Reshaping a nanobody interface with bacterial PyrR

A glutamate projecting from a helix marked the site on the bacterial bifunctional protein PyrR, where three side chains of the starting nanobody converged on it. The structures and binding outcomes described here were all computed predictions, not measurements.

Target sequence: MPVTEQLVLDAGDIERTIQRIALAIVEATRGADRVGLVGIRRGGVVLAERLAEAIGEARGGEPPPVGTVDIAFYRDDAATALPDPKVGPSDVPFEVDGRHVILVDDVLQTGRTVSAAIECLKDFGRPARIWLAVLCDRGGRELPIAADFVGRLVQVPPGSRLDVTFDARGGARAALSLPPPVSPAGTRGEDGARR

Starting nanobody, numbered sequentially along its chain: QGQLVESGGGLVQPGGSLRLSCADAGDISNYYFMAWYRQAPGKERELVARINGDGSTRYADFVKGRFTISRDNAKSTLYLQMNSLKPEDTAMYYCARAELDLERPRLKRYWGQGTRVTVSA

This is the structural model for those sequences.
């Protein structure tokens, strides 16, 4: 079935955005000396790695450490047929106690993913502060959660999906997958709401 | 692979030039990025210059147009042309590549052994 896509951010836009957020983090944390990044599986992990490299560049030093959290077990809507065991549990290879921890995700919508990630992170220690960085904020909050660092506010039409993708060579894009045009008969709404 | 081999370091007077080379066995056009880093005694290792998979480049602020990163995909070789060298450029210079594993999304960095650059009268 053909899918109509509308490009929202190209690779250059994403690179410039990552650099802007990295600089903002360095400023907010007064040099990023005690920062650790945690990418929320799956969409936040590549972004967290790119952001860490950019923070290292901005401060003239080593990138901050990067960890991951897998929130599948913290959501009651998680599928029981998880893929193979190599997609392991959360991995935070740095001391969380007293650190500024930056949670990173690609898209912020309801806040449910972020809420689960915060709960997961508490299992690793007591950070001095948890911050949130997202590439795209598409609205649609169901919890009182806001990001501290936002790349782009994106208007997402009803029935559309916003996807962020990365490739192995540094390509990246954010795109809307628009629904097919609706017939003027007015009977087409029942397909899109349930999934 | 794990085989990054740097060459081209040495002793040079202030204002001089050096060209660093980094040979890699793989197809360097397919990596996430390749880069030069440096580490002076007592300091953190820092980025000097990076070339991304799409060919775009980034330079540390201290470079100020004095260095140029390039690659020759046919020779699988990364270069750093360093001009107008200053004593503060004295450091061990490391070639690095970054590979992105999309299956287990993680950026893994691989390092060469380094080549020493000394800038003194």
């Amino acid at each position: 079935m053909p899918v109509t896509e509308q490009l929202v951010l190209d690779a250059g836009d994403i690179e410039r955005t990552i650099q802007r957020i990295a600089l903002a983090i360095v400023e907010a944390t007064r040099g990023a000396d005690r920062v650790g990044l945690v990418g929320i599986r799956r969409g936040g992990v590549v972004l967290a790695e790119r952001l860490a490299e950019a923070i290292g560049e901005a401060r003239g030093g080593e990138p901050p450490p990067v960890g991951t959290v897998d929130i599948a077990f913290y959501r009651d809507d998680a599928a029981t047929a998880l893929p193979d065991p190599k997609v392991g549990p959360s991995d935070v290879p740095f001391e969380v106690d007293g650190r500024h921890v930056i949670l990173v995700d690609d898209v912020l919508q309801t806040g449910r993913t972020v809420s689960a990630a915060i709960e997961c992170l508490k299992d690793f220690g007591r950070p001095a502060r948890i911050w949130l960085a997202v590439l795209c904020d598409r609205g649609g909050r169901e919890l009182p959660i806001a990001a501290d660092f936002v790349g782009r506010l994106v208007q997402v039409p009803p029935g559309s999906r916003l996807d962020v993708t990365f490739d192995a060579r540094g390509g990246a894009r954010a795109a809307l997958s628009l629904p097919p045009p609706v017939s003027p008969a007015g009977t087409r709404g029942e397909d899109g709401a349930r999934r | 692979q794990g085989q990054l081999v740097e060459s081209g370091g040495g002793l040079v007077q202030p204002g001089g030039s050096l060209r660093l080379s980094c040979a890699d066995a793989g197809d360097i056009s397919n990596y996430y990025f390749m880069a030069w880093y440096r580490q002076a005694p007592g300091k953190e290792r820092e980025l000097v210059a990076r070339i991304n998979g799409d060919g775009s480049t980034r330079y540390a602020d201290f470079v100020k147009g004095r260095f140029t990163i390039s690659r020759d995909n046919a020779k699988s070789t990364l270069y750093l042309q360093m001009n107008s060298l200053k004593p503060e450029d004295t450091a061990m210079y490391y070639c690095a590549r970054a590979e992105l594993d999309l299956e287990r999304p993680r950026l893994k960095r691989y390092w060469g052994q380094g080549t020493r650059v000394t800038v003194s009268a």

That glutamate, target Glu53, met binder Phe33, Tyr37 and Arg109. Other binder arginines paired with target Glu15, Glu57, Glu62 and Asp91, while CDR1 and CDR3 rested against the target loop around Ala168. Each mutant was compared with the working design, the best sequence up to that point, which was initially the starting nanobody.

Leu102Phe, in CDR3, probably impaired binding severely, according to the prediction. The leucine had rested against target Ala168, whereas the mutant could not be placed reliably on the target. Both side chains are hydrophobic, so the ring's size or shape may have been the difficulty.

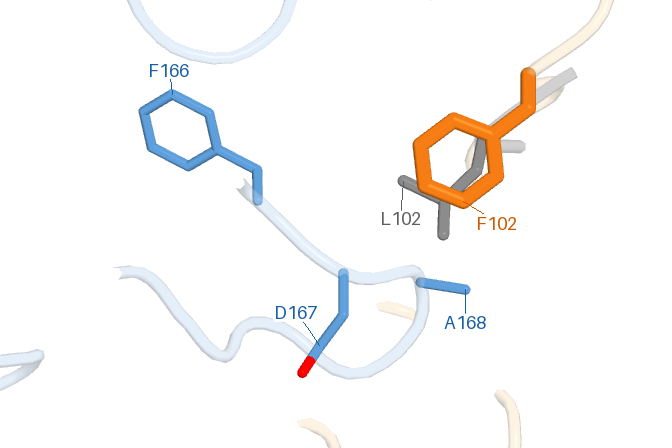
Leu102Phe, with the old side chain in gray, the new one in orange, and target Phe166, Asp167 and Ala168 in blue. In every panel, a dashed line is a polar contact in that particular model; the text follows the consensus of the predictions, so the two can differ.

Under Tyr32Gln, in CDR1, predicted affinity went down. The tyrosine had lain against target Arg50, Ala168, Arg169 and Gly170. Glutamine instead formed hydrogen bonds to the backbone of target Asp167 and Ala168, which apparently did not make up for the broad surface of a ring.

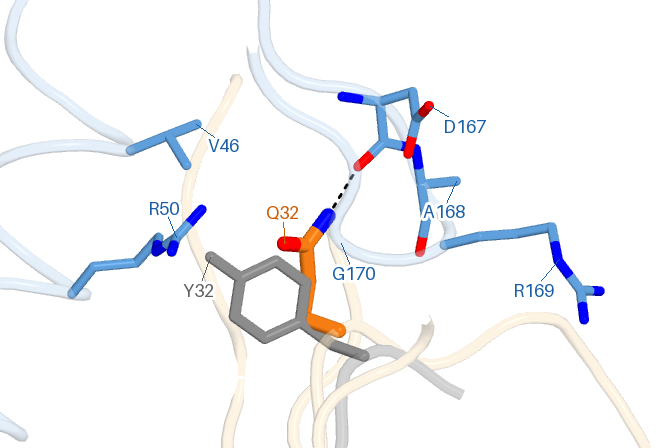
Tyr32Gln beside target Val46, Arg50 and the loop from Asp167 to Gly170.

The Glu103Trp change in CDR3 seemed to hurt modelled binding badly. The glutamate had only grazed target Arg42, yet with tryptophan no dependable binding arrangement emerged. So slight a contact did not explain the result, although a bulky indole might have disturbed the loop.

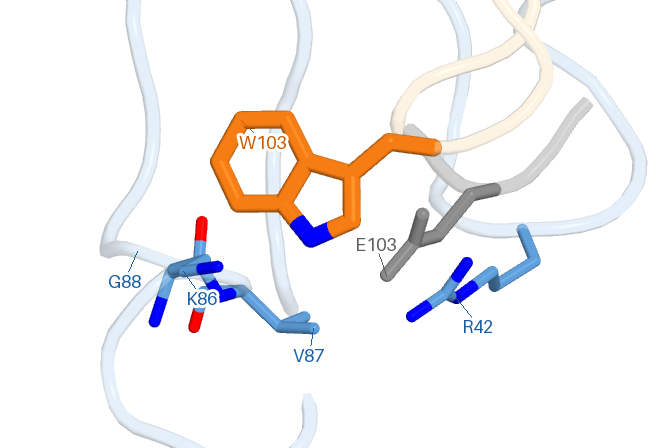
Glu103Trp laid onto the working design's pose, near target Arg42, Lys86, Val87 and Gly88.

Phe33Leu, in CDR1, was predicted to impair binding greatly. The ring had pressed against target Glu53, but leucine found no lasting contact. The nanobody shifted, and binder Arg45 and Arg106 lost their respective salt bridges to target Glu62 and Asp91. This suggested that the ring helped seat the whole binder.

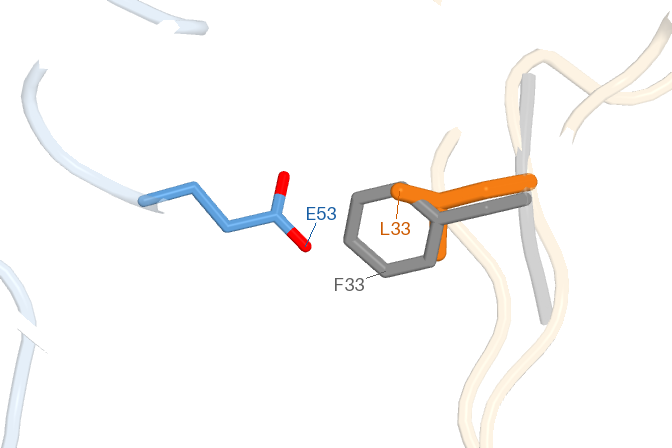
Phe33Leu beside target Glu53.

Under Leu102Gln, computed affinity fell. Glutamine only brushed target Ala168, and neighbouring binder Leu100 lost contact with target Val46. The backbones of binder Ser29 and Gly53 gained hydrogen bonds to target Arg169, but that arginine also came near the like charge of binder Arg71. A polar amide seemed a poor replacement for leucine's nonpolar fit.

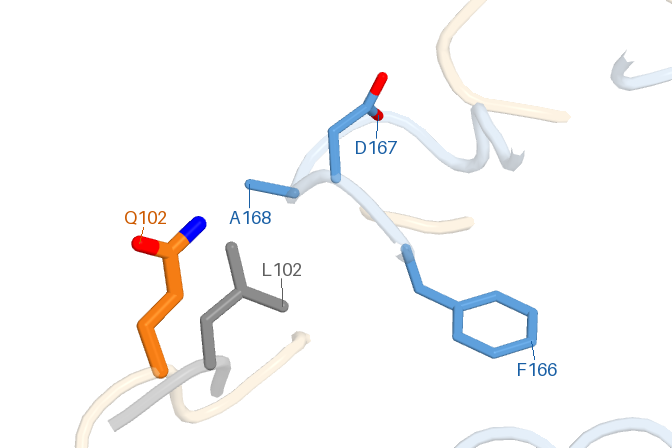
Leu102Gln with target Phe166, Asp167 and Ala168.

The Leu100His change in CDR3 appeared to do great harm to predicted binding. Leucine had spanned target Val46 and Ala168, and with histidine the binder's placement became uncertain. Those two nonpolar side chains presumably offered little to a polar ring.

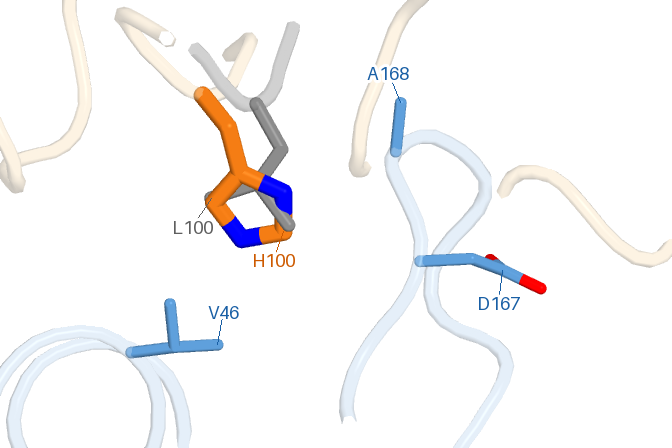
Leu100His with target Val46, Asp167 and Ala168.

Leu102Ser probably weakened binding sharply, as modelled. Where leucine had covered target Ala168, serine yielded no trustworthy complex. With an aromatic residue and two polar ones all faring worse, the position seemed to depend on both shape and hydrophobicity.

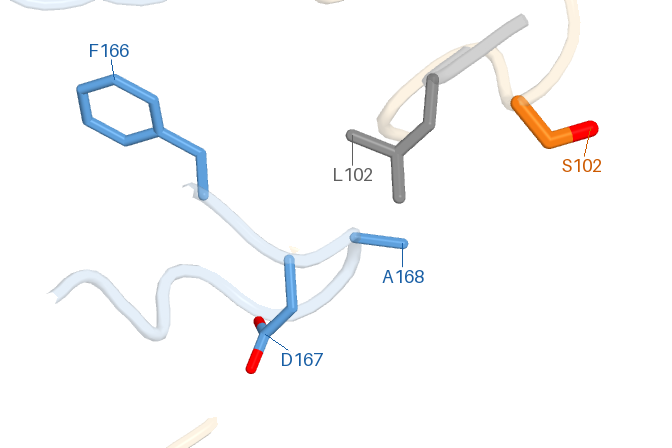
Leu102Ser laid onto the working design's pose, beside target Phe166, Asp167 and Ala168.

Under Gly53Ser, in CDR2, predicted affinity went up. Glycine had scarcely reached target Arg169, whereas serine settled against it, and binder Pro105 added a contact with target Val46. The gain came even though binder Arg50 lost its salt bridge to target Glu15 and binder Arg58 let go of target Gln19. A small polar side chain plausibly filled a gap beside the target's arginine. Ser53 was carried into the working design.

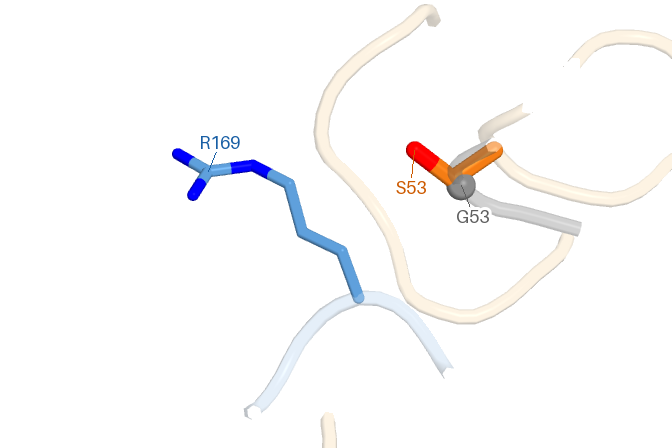
Gly53Ser beside target Arg169.

The Arg50Tyr change in the binder's CDR2 seemed to hurt computed binding severely. The arginine had formed a salt bridge with target Glu57, and the mutant had no well-defined position on the target. Neutral tyrosine could not reproduce that charge pairing, a likely cost on so acidic a surface.

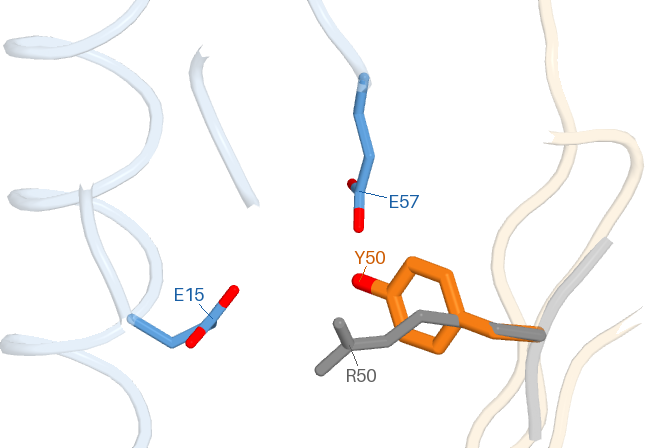
Binder Arg50Tyr laid onto the working design's pose, near target Glu15 and Glu57.

Leu100Tyr was expected to impair binding heavily. Leucine's contacts with target Val46 and Ala168 again gave way to an uncertain complex. Tyrosine and histidine both carry flat rings with polar groups, so this spot appeared to prefer a branched aliphatic side chain.

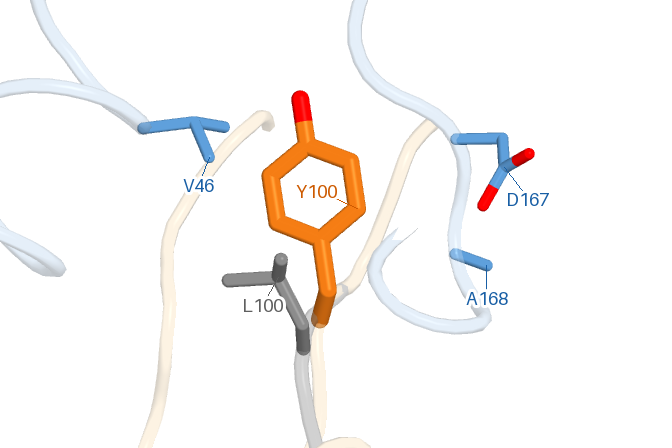
Leu100Tyr with target Val46, Asp167 and Ala168.

Under Pro105Gly, in CDR3, modelled affinity rose. Proline had leaned on target Val45 and Val46, which glycine merely skimmed. Next door, however, binder Arg106 gained a salt bridge to target Glu49, recovered the one to Asp91, and formed a hydrogen bond to the backbone of target Val66. Exchanging the most constrained backbone for the most flexible may have let the loop position that arginine better. Gly105 joined Ser53 in the working design.

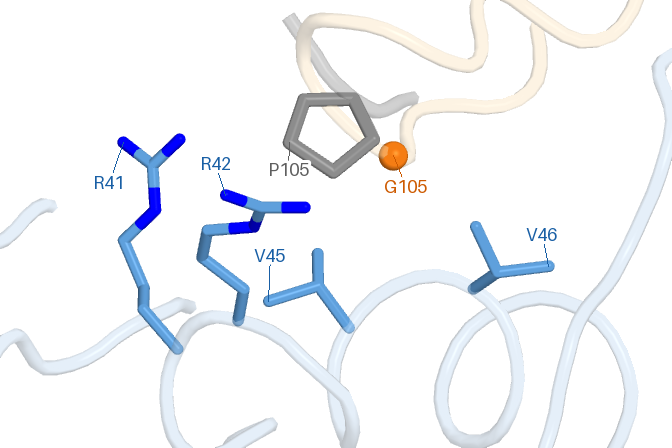
Pro105Gly with target Arg41, Arg42, Val45 and Val46.

The Leu102Ala change seemed to hurt predicted binding a great deal. Leucine by then touched target Asp167 and Ala168, while alanine held no consistent contact. Binder Leu100 lost target Val46, as it had with Leu102Gln, hinting that the two leucines supported each other. Binder Tyr32 also lost a hydrogen bond to target Arg50. Its added contacts with the target loop did not compensate, nor did a restored salt bridge from binder Arg50 to target Glu15.

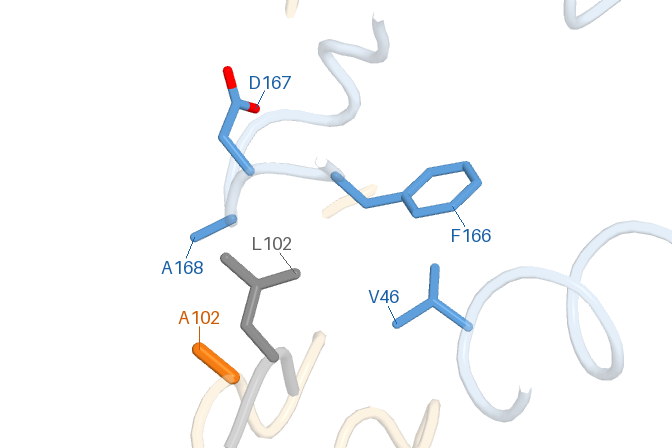
Leu102Ala with target Val46, Phe166, Asp167 and Ala168.

Arg58Tyr, in the framework, probably damaged binding severely, judging by the prediction. The arginine had paired with target Glu15 and Glu57 and lain along Gln19, but the mutant could not be docked with any certainty. As at binder position 50, positive charge facing these glutamates seemed important.

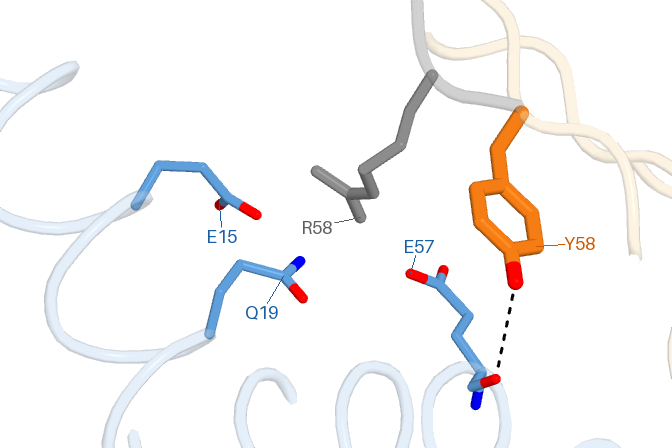
Arg58Tyr with target Glu15, Gln19 and Glu57.

Under Gly105Met, predicted affinity dropped steeply. Glycine had made only glancing contact with target Val45, Val46 and Glu49, and methionine left the binding arrangement in doubt. Although the valines offered nonpolar partners, a long side chain may have crowded the site or altered the loop's shape.

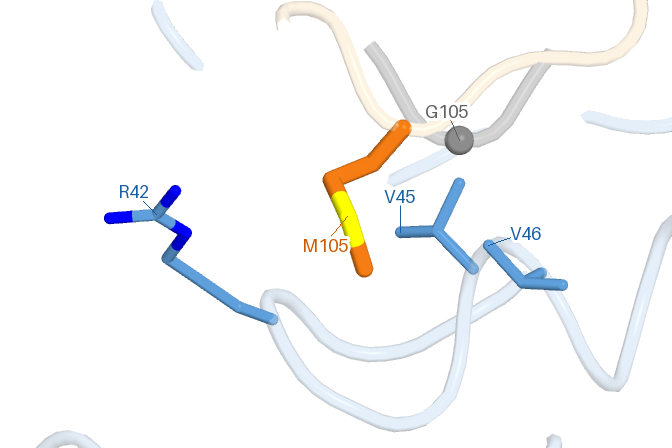
Gly105Met with target Arg42, Val45 and Val46.

The Tyr32Phe change appeared to hurt modelled binding. Phenylalanine kept the ring's contacts with target Arg50 and Gly170 and added Arg169, but the hydrogen bond to target Arg50 disappeared. New contacts elsewhere, with target Glu15, Gln19 and Thr68, did not rescue it. Taken with Tyr32Gln, this suggested that both the ring and the hydroxyl contributed.

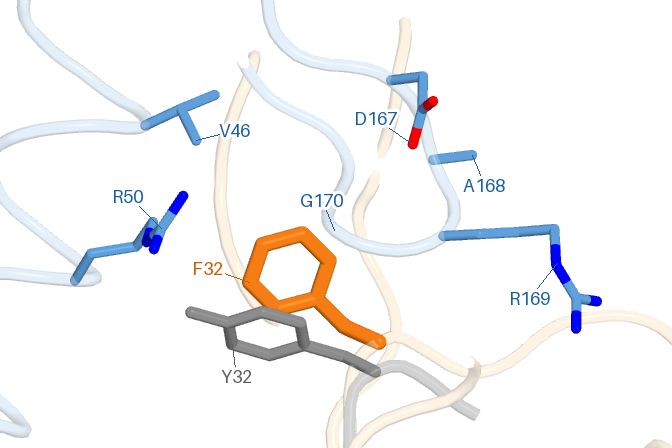
Tyr32Phe beside target Val46, Arg50 and the loop from Asp167 to Gly170.

The best design overall carried two substitutions, Gly53Ser and Pro105Gly. It was predicted to bind far better than the starting nanobody, with a confidently modelled interface.

Final sequence: QGQLVESGGGLVQPGGSLRLSCADAGDISNYYFMAWYRQAPGKERELVARINSDGSTRYADFVKGRFTISRDNAKSTLYLQMNSLKPEDTAMYYCARAELDLERGRLKRYWGQGTRVTVSA

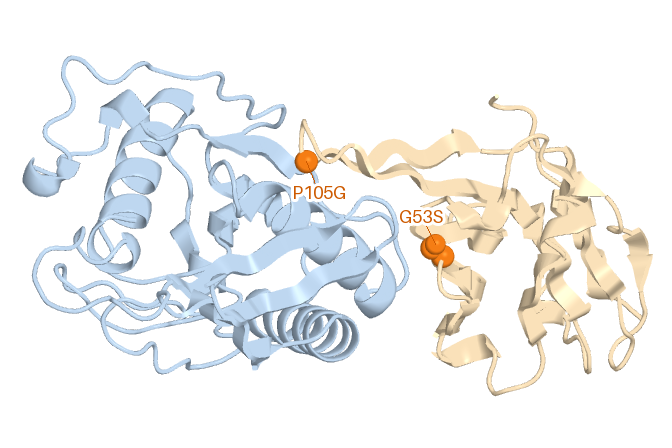
The final complex, with the target in pale blue, the binder in pale orange, and the Gly53Ser and Pro105Gly substitutions as orange spheres.

The predictions favored a binder that met PyrR's acidic surface with arginines: binder Arg50 and Arg58 near target Glu57 and Glu15, and binder Arg106 between target Glu49 and Asp91. Binder Arg45 and Arg109 also formed salt bridges, though they, like Arg106, were never varied. For close packing, the favored binder residues were Leu100 and Leu102 around target Ala168, Phe33 over target Glu53, and Tyr32 against target Arg50. Small residues did best at two binder positions, serine at 53 beside target Arg169 and glycine at 105 in CDR3. The predictions argued against trading the arginines at 50 and 58 for tyrosine, replacing either CDR3 leucine with an aromatic or polar residue, shortening Leu102, removing the CDR1 rings or the Tyr32 hydroxyl, and adding bulk at 103 or 105.